User: The target is an SMI1/KNR4 family protein from Flavobacteriaceae: MGNLPATEKEIAETEIRLGIKLPADYKEFLKIANGYPTYNDAVEPSFEKINQIEYLKNFDPDMIKIWSQKQTEDIGKELNKSIIVAGKQEEQWFLLIPPTDKNDKWKYWKFASWIPGEIEYKNLTEYFLDTINGIE

The starting design is a 79-residue minibinder: QKKVKFTKEELELIEELIAEAEEHFPDDPELLKYGYTVYNNWKYKIEKGIKVSERSSERFHSLLKSFYKELKEKLKKKQ

Co-folded model of the target and the binder:
Amino acid sequence: MGNLPATEKEIAETEIRLGIKLPADYKEFLKIANGYPTYNDAVEPSFEKINQIEYLKNFDPDMIKIWSQKQTEDIGKELNKSIIVAGKQEEQWFLLIPPTDKNDKWKYWKFASWIPGEIEYKNLTEYFLDTINGIE
Amino acid sequence: QKKVKFTKEELELIEELIAEAEEHFPDDPELLKYGYTVYNNWKYKIEKGIKVSERSSERFHSLLKSFYKELKEKLKKKQ
């Protein structure tokens, strides 16, 4: 079961595997719940266990190919850098996008078939607050 | 849970709407990007053989209807 907190060791092993330091708020979330299933995967994606997150380009290169065409190339470039952290077996995804420039921040994207492109959040708190307000 | 399959016929309709948008509004990047986001979502599901819940299908068809309505409204104003 994936509801126990992630350990510091598990997080560090994933950062080594991915070759990148994950954002602090996401790591704090993992220490609360490592893996977080949702009641309705058609609305909000289930968060993956820390050892199951991976670069989207390795998980689903066809998504990158499709979104790198014509008027959506800007989205495709971001998807190519992204790490999928939720929804790997569901109808929608949550993605973390590492900064390219030292002055840039991590991007937090919800990516679903009923959204034209992406919804971008400032951080995880903003995302969770949005899901609470939209559940009604 | 009942799953719904996306069809190639629906994708062809989306292609026709995008072609119309490109013909009449080639300098409207928001309209064109919206059309292509609808297309990309549909194409992905067909290529992957993905079926979705009825709710997701309804939401997605609503997205297509919104694109159609916006395009038709812009065409009326152009006249």

How does it sit?

Model: Its second helix lies across target M63, I66, W67 and P116, with salt bridges from binder K33 to target D74 and from binder K48 to target D60 and D62. Its third helix meets the target loops bearing A42, E91 and W114. All structures and binding outcomes here are computed, not measured.

User: Do Y to S at position 36 and T to S at position 37 help or hurt?

Model: They help predicted binding, making this mutant the current lead. Position 36 largely lets go of target Q71, while S37 still rests against target W67 and P116. Binder N41 gains a hydrogen bond to the target's I115 backbone. Smaller side chains may let the helix settle, though neither edit can take sole credit.

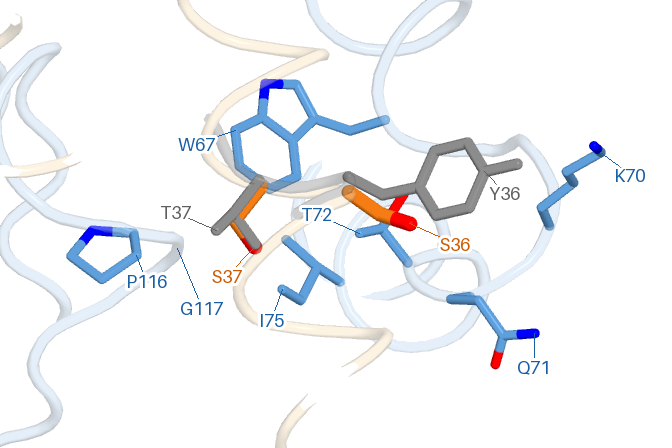
Y to S at position 36 and T to S at position 37, old side chains gray and new orange, with target W67, Q71 and P116 blue. Only one of the repeated predictions is pictured each time, with dashes for its possible hydrogen bonds; the text follows the consensus of the predictions, so the two can differ.

User: Could K to E at position 33, E to P at 47 and F to L at 60 weaken the interaction?

Model: Yes, likely by a lot. No reliable pose emerges. Possibly E33 repels target D74, the lysine's former partner, and proline disrupts the second helix.

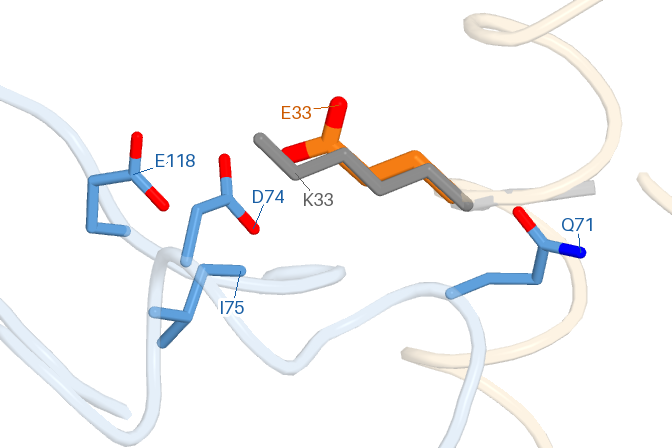
K to E at position 33, overlaid on the earlier pose near target D74 and I75.

User: If E to L at position 47 were made, would binding suffer?

Model: No, predicted binding improves, and the edit is kept. The glutamate only grazes target I66, whereas leucine sits against target D62. Removing a negative charge beside that aspartate plausibly helps.

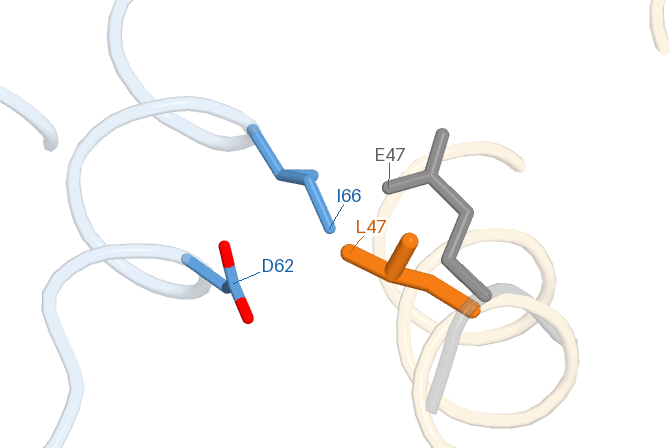
E to L at position 47, with target D62 and I66.

User: Does N to Q at position 40 help or hurt?

Model: It is predicted to hurt. Glutamine keeps the contacts with target I66, W67 and T72 and adds a hydrogen bond to I66's backbone, but binder N41 and K45 lose theirs to target S113. The extra length may displace the helix.

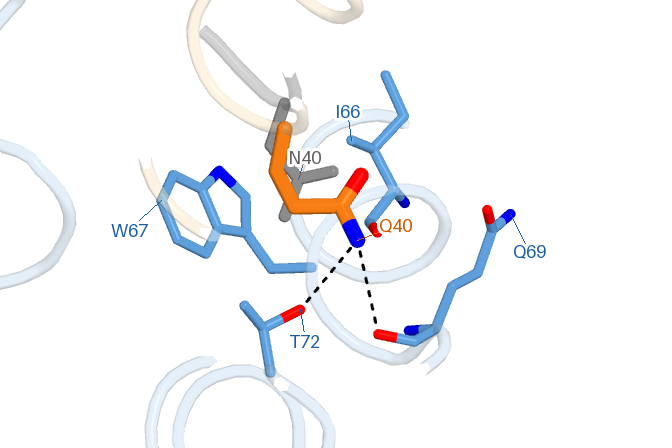
N to Q at position 40, with target I66, W67 and T72.

User: Could S to A at position 36, K to E at 48, R to Y at 59 and F to Q at 60 weaken binding?

Model: Yes, the predicted loss is large. E48 puts negative charge beside target D60 and D62, replacing salt bridges, and Y59 lacks arginine's hydrogen bond to the target's A42 backbone. Repulsion is a likely contributor, though it isn't tested alone.

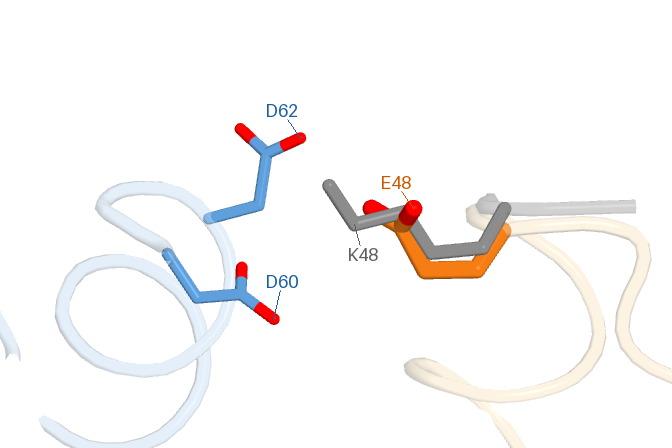
K to E at position 48, with target D60 and D62.

User: With Y to K at position 44, would binding suffer?

Model: Yes, predicted binding suffers badly. Tyrosine hydrogen-bonds to target D60 and nestles against target M63 and I66. The mutant has no dependable pose, suggesting that a flexible, charged chain cannot replace the ring on this hydrophobic patch.

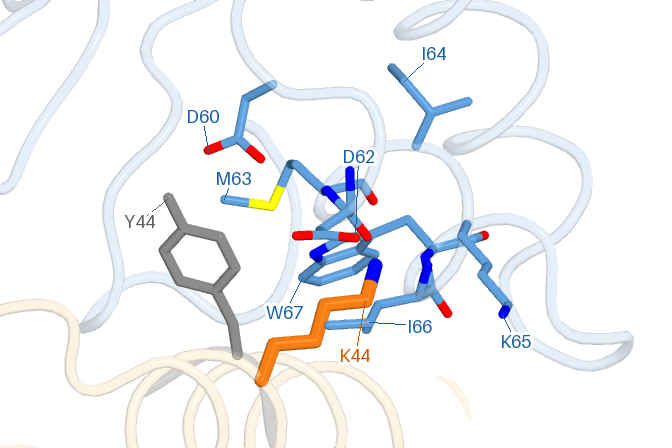
Y to K at position 44, overlaid on the earlier pose near target D60, M63 and I66.

User: Do N to H at position 40, Y to F at 44, L to M at 47 and R to M at 59 help or hurt?

Model: They hurt predicted binding severely. The binder's placement becomes uncertain. The replaced side chains supply hydrogen bonds to target T72, D60 and A42, and disturbing these together may be too costly.

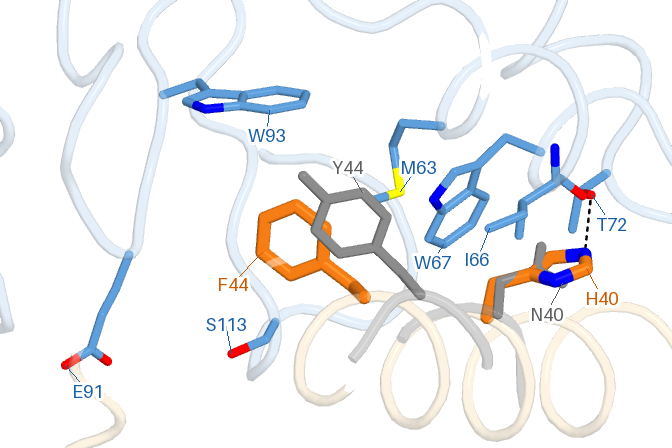
Y to F at position 44 and N to H at position 40, with target M63, I66 and T72.

User: Could K to R at position 43 weaken the interaction?

Model: Yes, it likely does. Lysine lies against target I66, which arginine only brushes, perhaps because its broader tip fits less well. Binder K45 loses its hydrogen bond to target S113, although binder K3 gains a salt bridge to target E91.

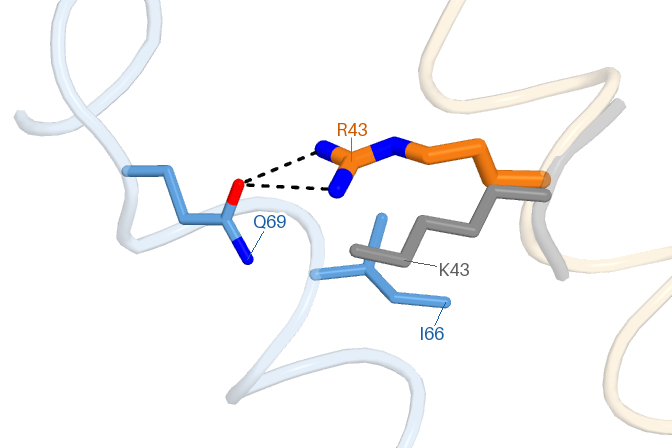
K to R at position 43, with target I66 and Q69.

User: With K to P at position 45, R to K at 59 and L to N at 63, would binding suffer?

Model: No, it should actually improve, and this becomes the current lead. Positions 45 and 59 give up hydrogen bonds to target S113 and A42. However, N63 adds one to the target's W114 backbone while still touching target P116, and binder L47 reaches target I66. Those gains may outweigh the losses.

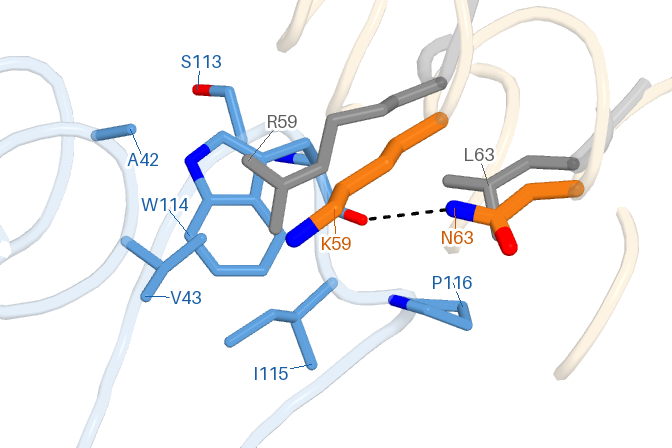
L to N at position 63 and R to K at position 59, with target A42, W114 and P116.

User: Do N to D at position 41, L to E at 47, K to Y at 48 and F to E at 60 help or hurt?

Model: They are expected to hurt greatly. No convincing complex forms. Adding three acids while removing the lysine that pairs with target D60 and D62 probably suits this acidic surface poorly.

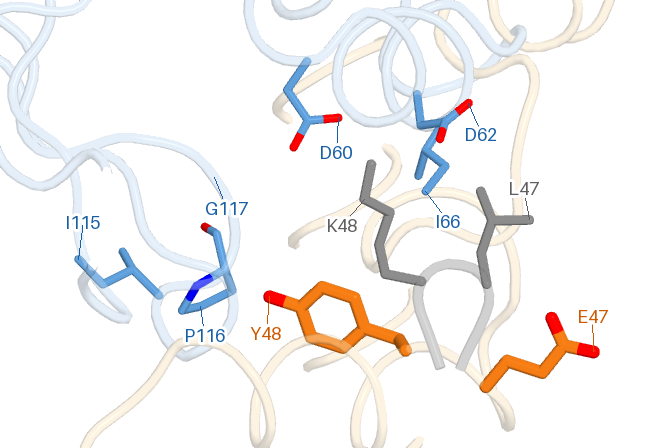
K to Y at position 48 and L to E at position 47, overlaid on the earlier pose near target D60 and D62.

User: Could K to E at position 33, S to M at 36, R to E at 55 and S to R at 56 weaken binding?

Model: Yes, a steep drop is predicted. The pose is unresolved, but losing K33's salt bridge to target D74 and S56's hydrogen bond to target E91 could contribute.

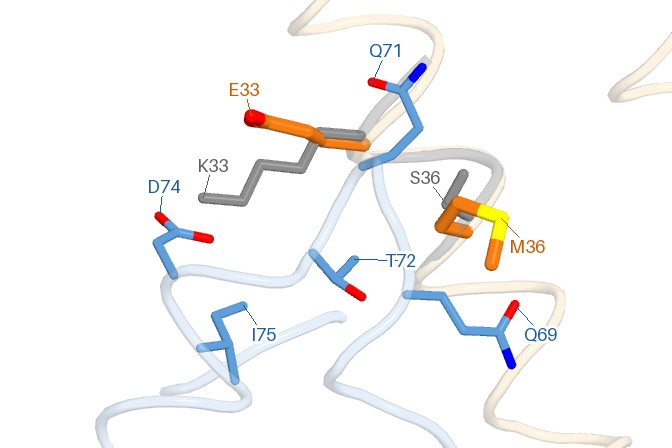
K to E at position 33 and S to M at position 36, overlaid on the earlier pose near target Q71 and D74.

User: With Y to E at position 34 and K to D at 51, would binding suffer?

Model: Yes, modelled binding suffers heavily, with no trustworthy pose. The ring against target P116 disappears, and position 51 turns acidic near target E91. Either could matter.

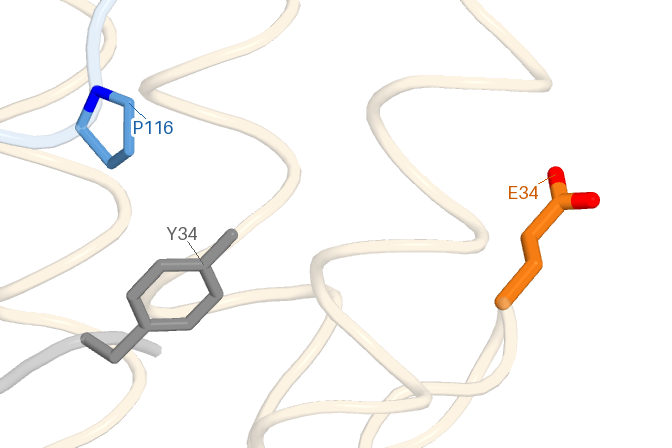
Y to E at position 34, overlaid on the earlier pose near target P116.

User: Do K to F at position 33, S to H at 36 and N to D at 41 help or hurt?

Model: They hurt sharply in the prediction, leaving the placement unclear. Phenylalanine cannot form a salt bridge with target D74, and aspartate lacks the amide that probably donates N41's hydrogen bonds to the target backbone.

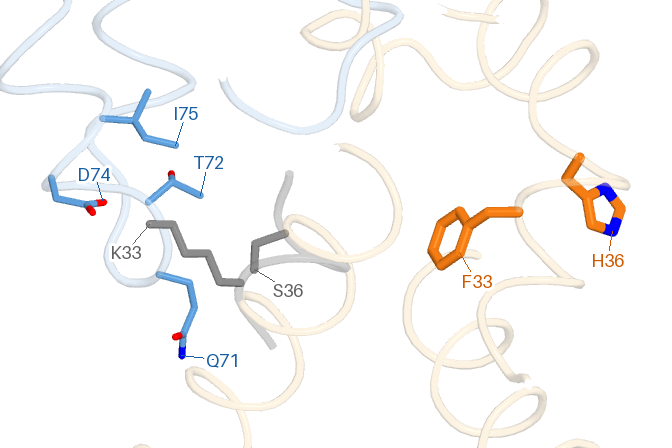
K to F at position 33 and S to H at position 36, overlaid on the earlier pose near target Q71 and D74.

User: Could N to L at position 40 and N to V at 63 weaken the interaction?

Model: Yes, it is expected to weaken drastically. The mutant cannot be placed reliably, perhaps because nonpolar side chains forfeit the hydrogen bonds to target T72 and the target's W114 backbone.

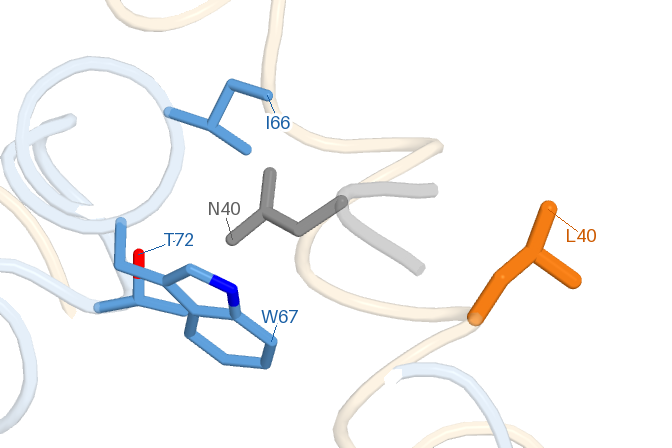
N to L at position 40, overlaid on the earlier pose near target I66, W67 and T72.

User: With K to S at position 43, S to H at 53 and R to V at 55, would binding suffer?

Model: Yes, computed binding falls a long way. The original residues touch target I66, E91 and A42, respectively. Without a credible new pose, the cause stays open.

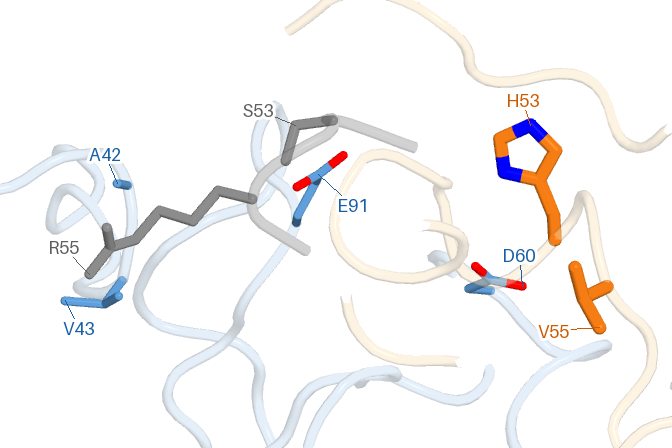
R to V at position 55 and S to H at position 53, overlaid on the earlier pose near target A42 and E91.

User: Do Y to F at position 34, S to Y at 36, S to N at 56 and K to R at 69 help or hurt?

Model: They help predicted binding, and all four join the current lead. F34 and Y36 maintain contact with target P116 and Q71, while R69 has no lasting partner. N56 keeps serine's contacts with target E91 and W114 and adds a hydrogen bond to the target's A42 backbone. That may contribute, as may a salt bridge gained between binder K3 and target E91.

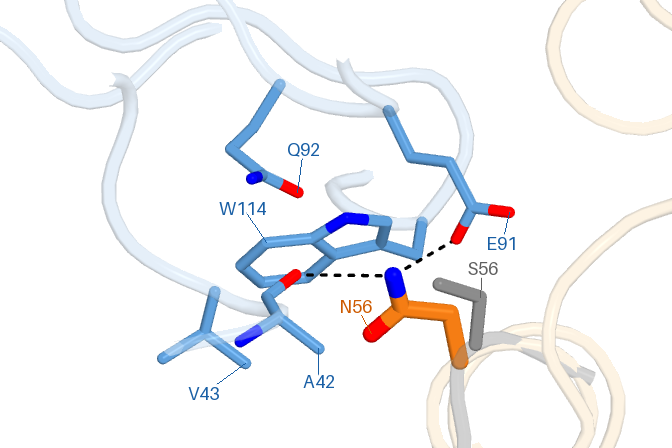
S to N at position 56, with target A42, E91 and W114.

User: Could L to I at position 32 weaken the interaction?

Model: Unlikely; predicted binding stays similar, so the current lead keeps leucine. Both side chains merely skim target Q71.

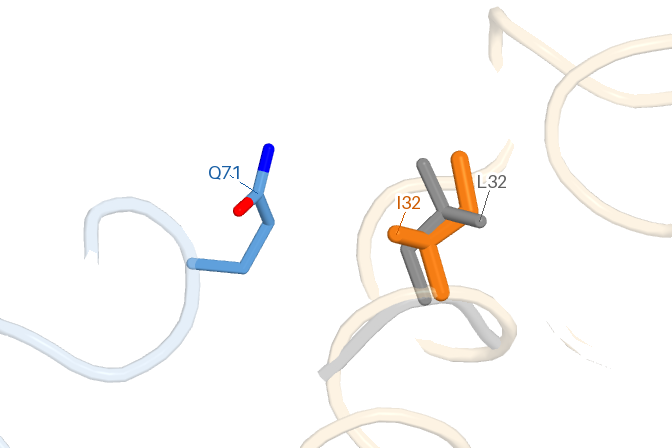
L to I at position 32, with target Q71.

User: With E to I at position 20, E to K at 23 and L to I at 32, would binding suffer?

Model: Yes, it is predicted to. Since I32 alone changes little, suspicion falls on the two first-helix edits. Neither position steadily touches the target, so contacts don't explain the loss.

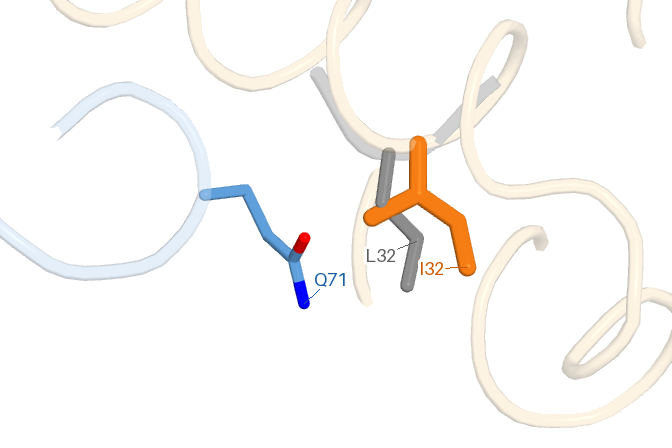
L to I at position 32, beside target Q71.

User: Which design comes out best, and what does this target want?

Model: The current lead, predicted to bind far better than the start: QKKVKFTKEELELIEELIAEAEEHFPDDPELLKFGYSVYNNWKYPILKGIKVSERNSEKFHSNLKSFYRELKEKLKKKQ

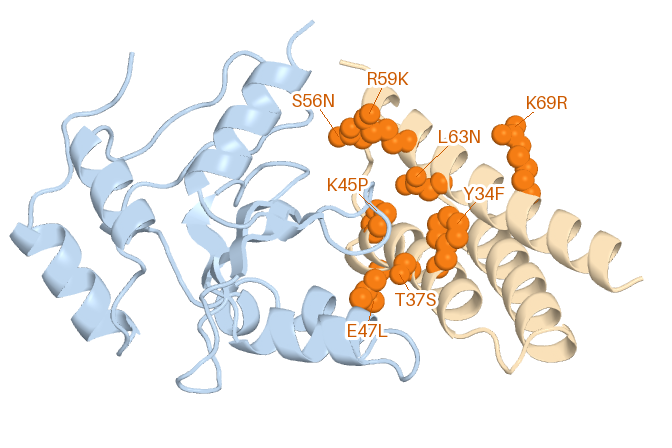
The final complex, target pale blue and binder pale orange, with side chains that differ from the start as orange spheres.

It carries F34, S37, P45, L47, N56, K59, N63 and R69, with position 36 back to tyrosine. Only L47's benefit is isolated.

The predictions favor binder lysines at 33 and 48 facing target D74, D60 and D62, tyrosine at 44 over target M63 and I66, and leucine at 47 and lysine at 43 alongside. They also favor an aromatic ring at 34 against target P116, and compact hydrogen-bonding asparagines at 40, 41, 56 and 63, though much of this rests on grouped edits. They argue against lengthening N40, swapping Y44 for lysine, stripping out hydrogen-bonding groups, or placing acids near the target's own.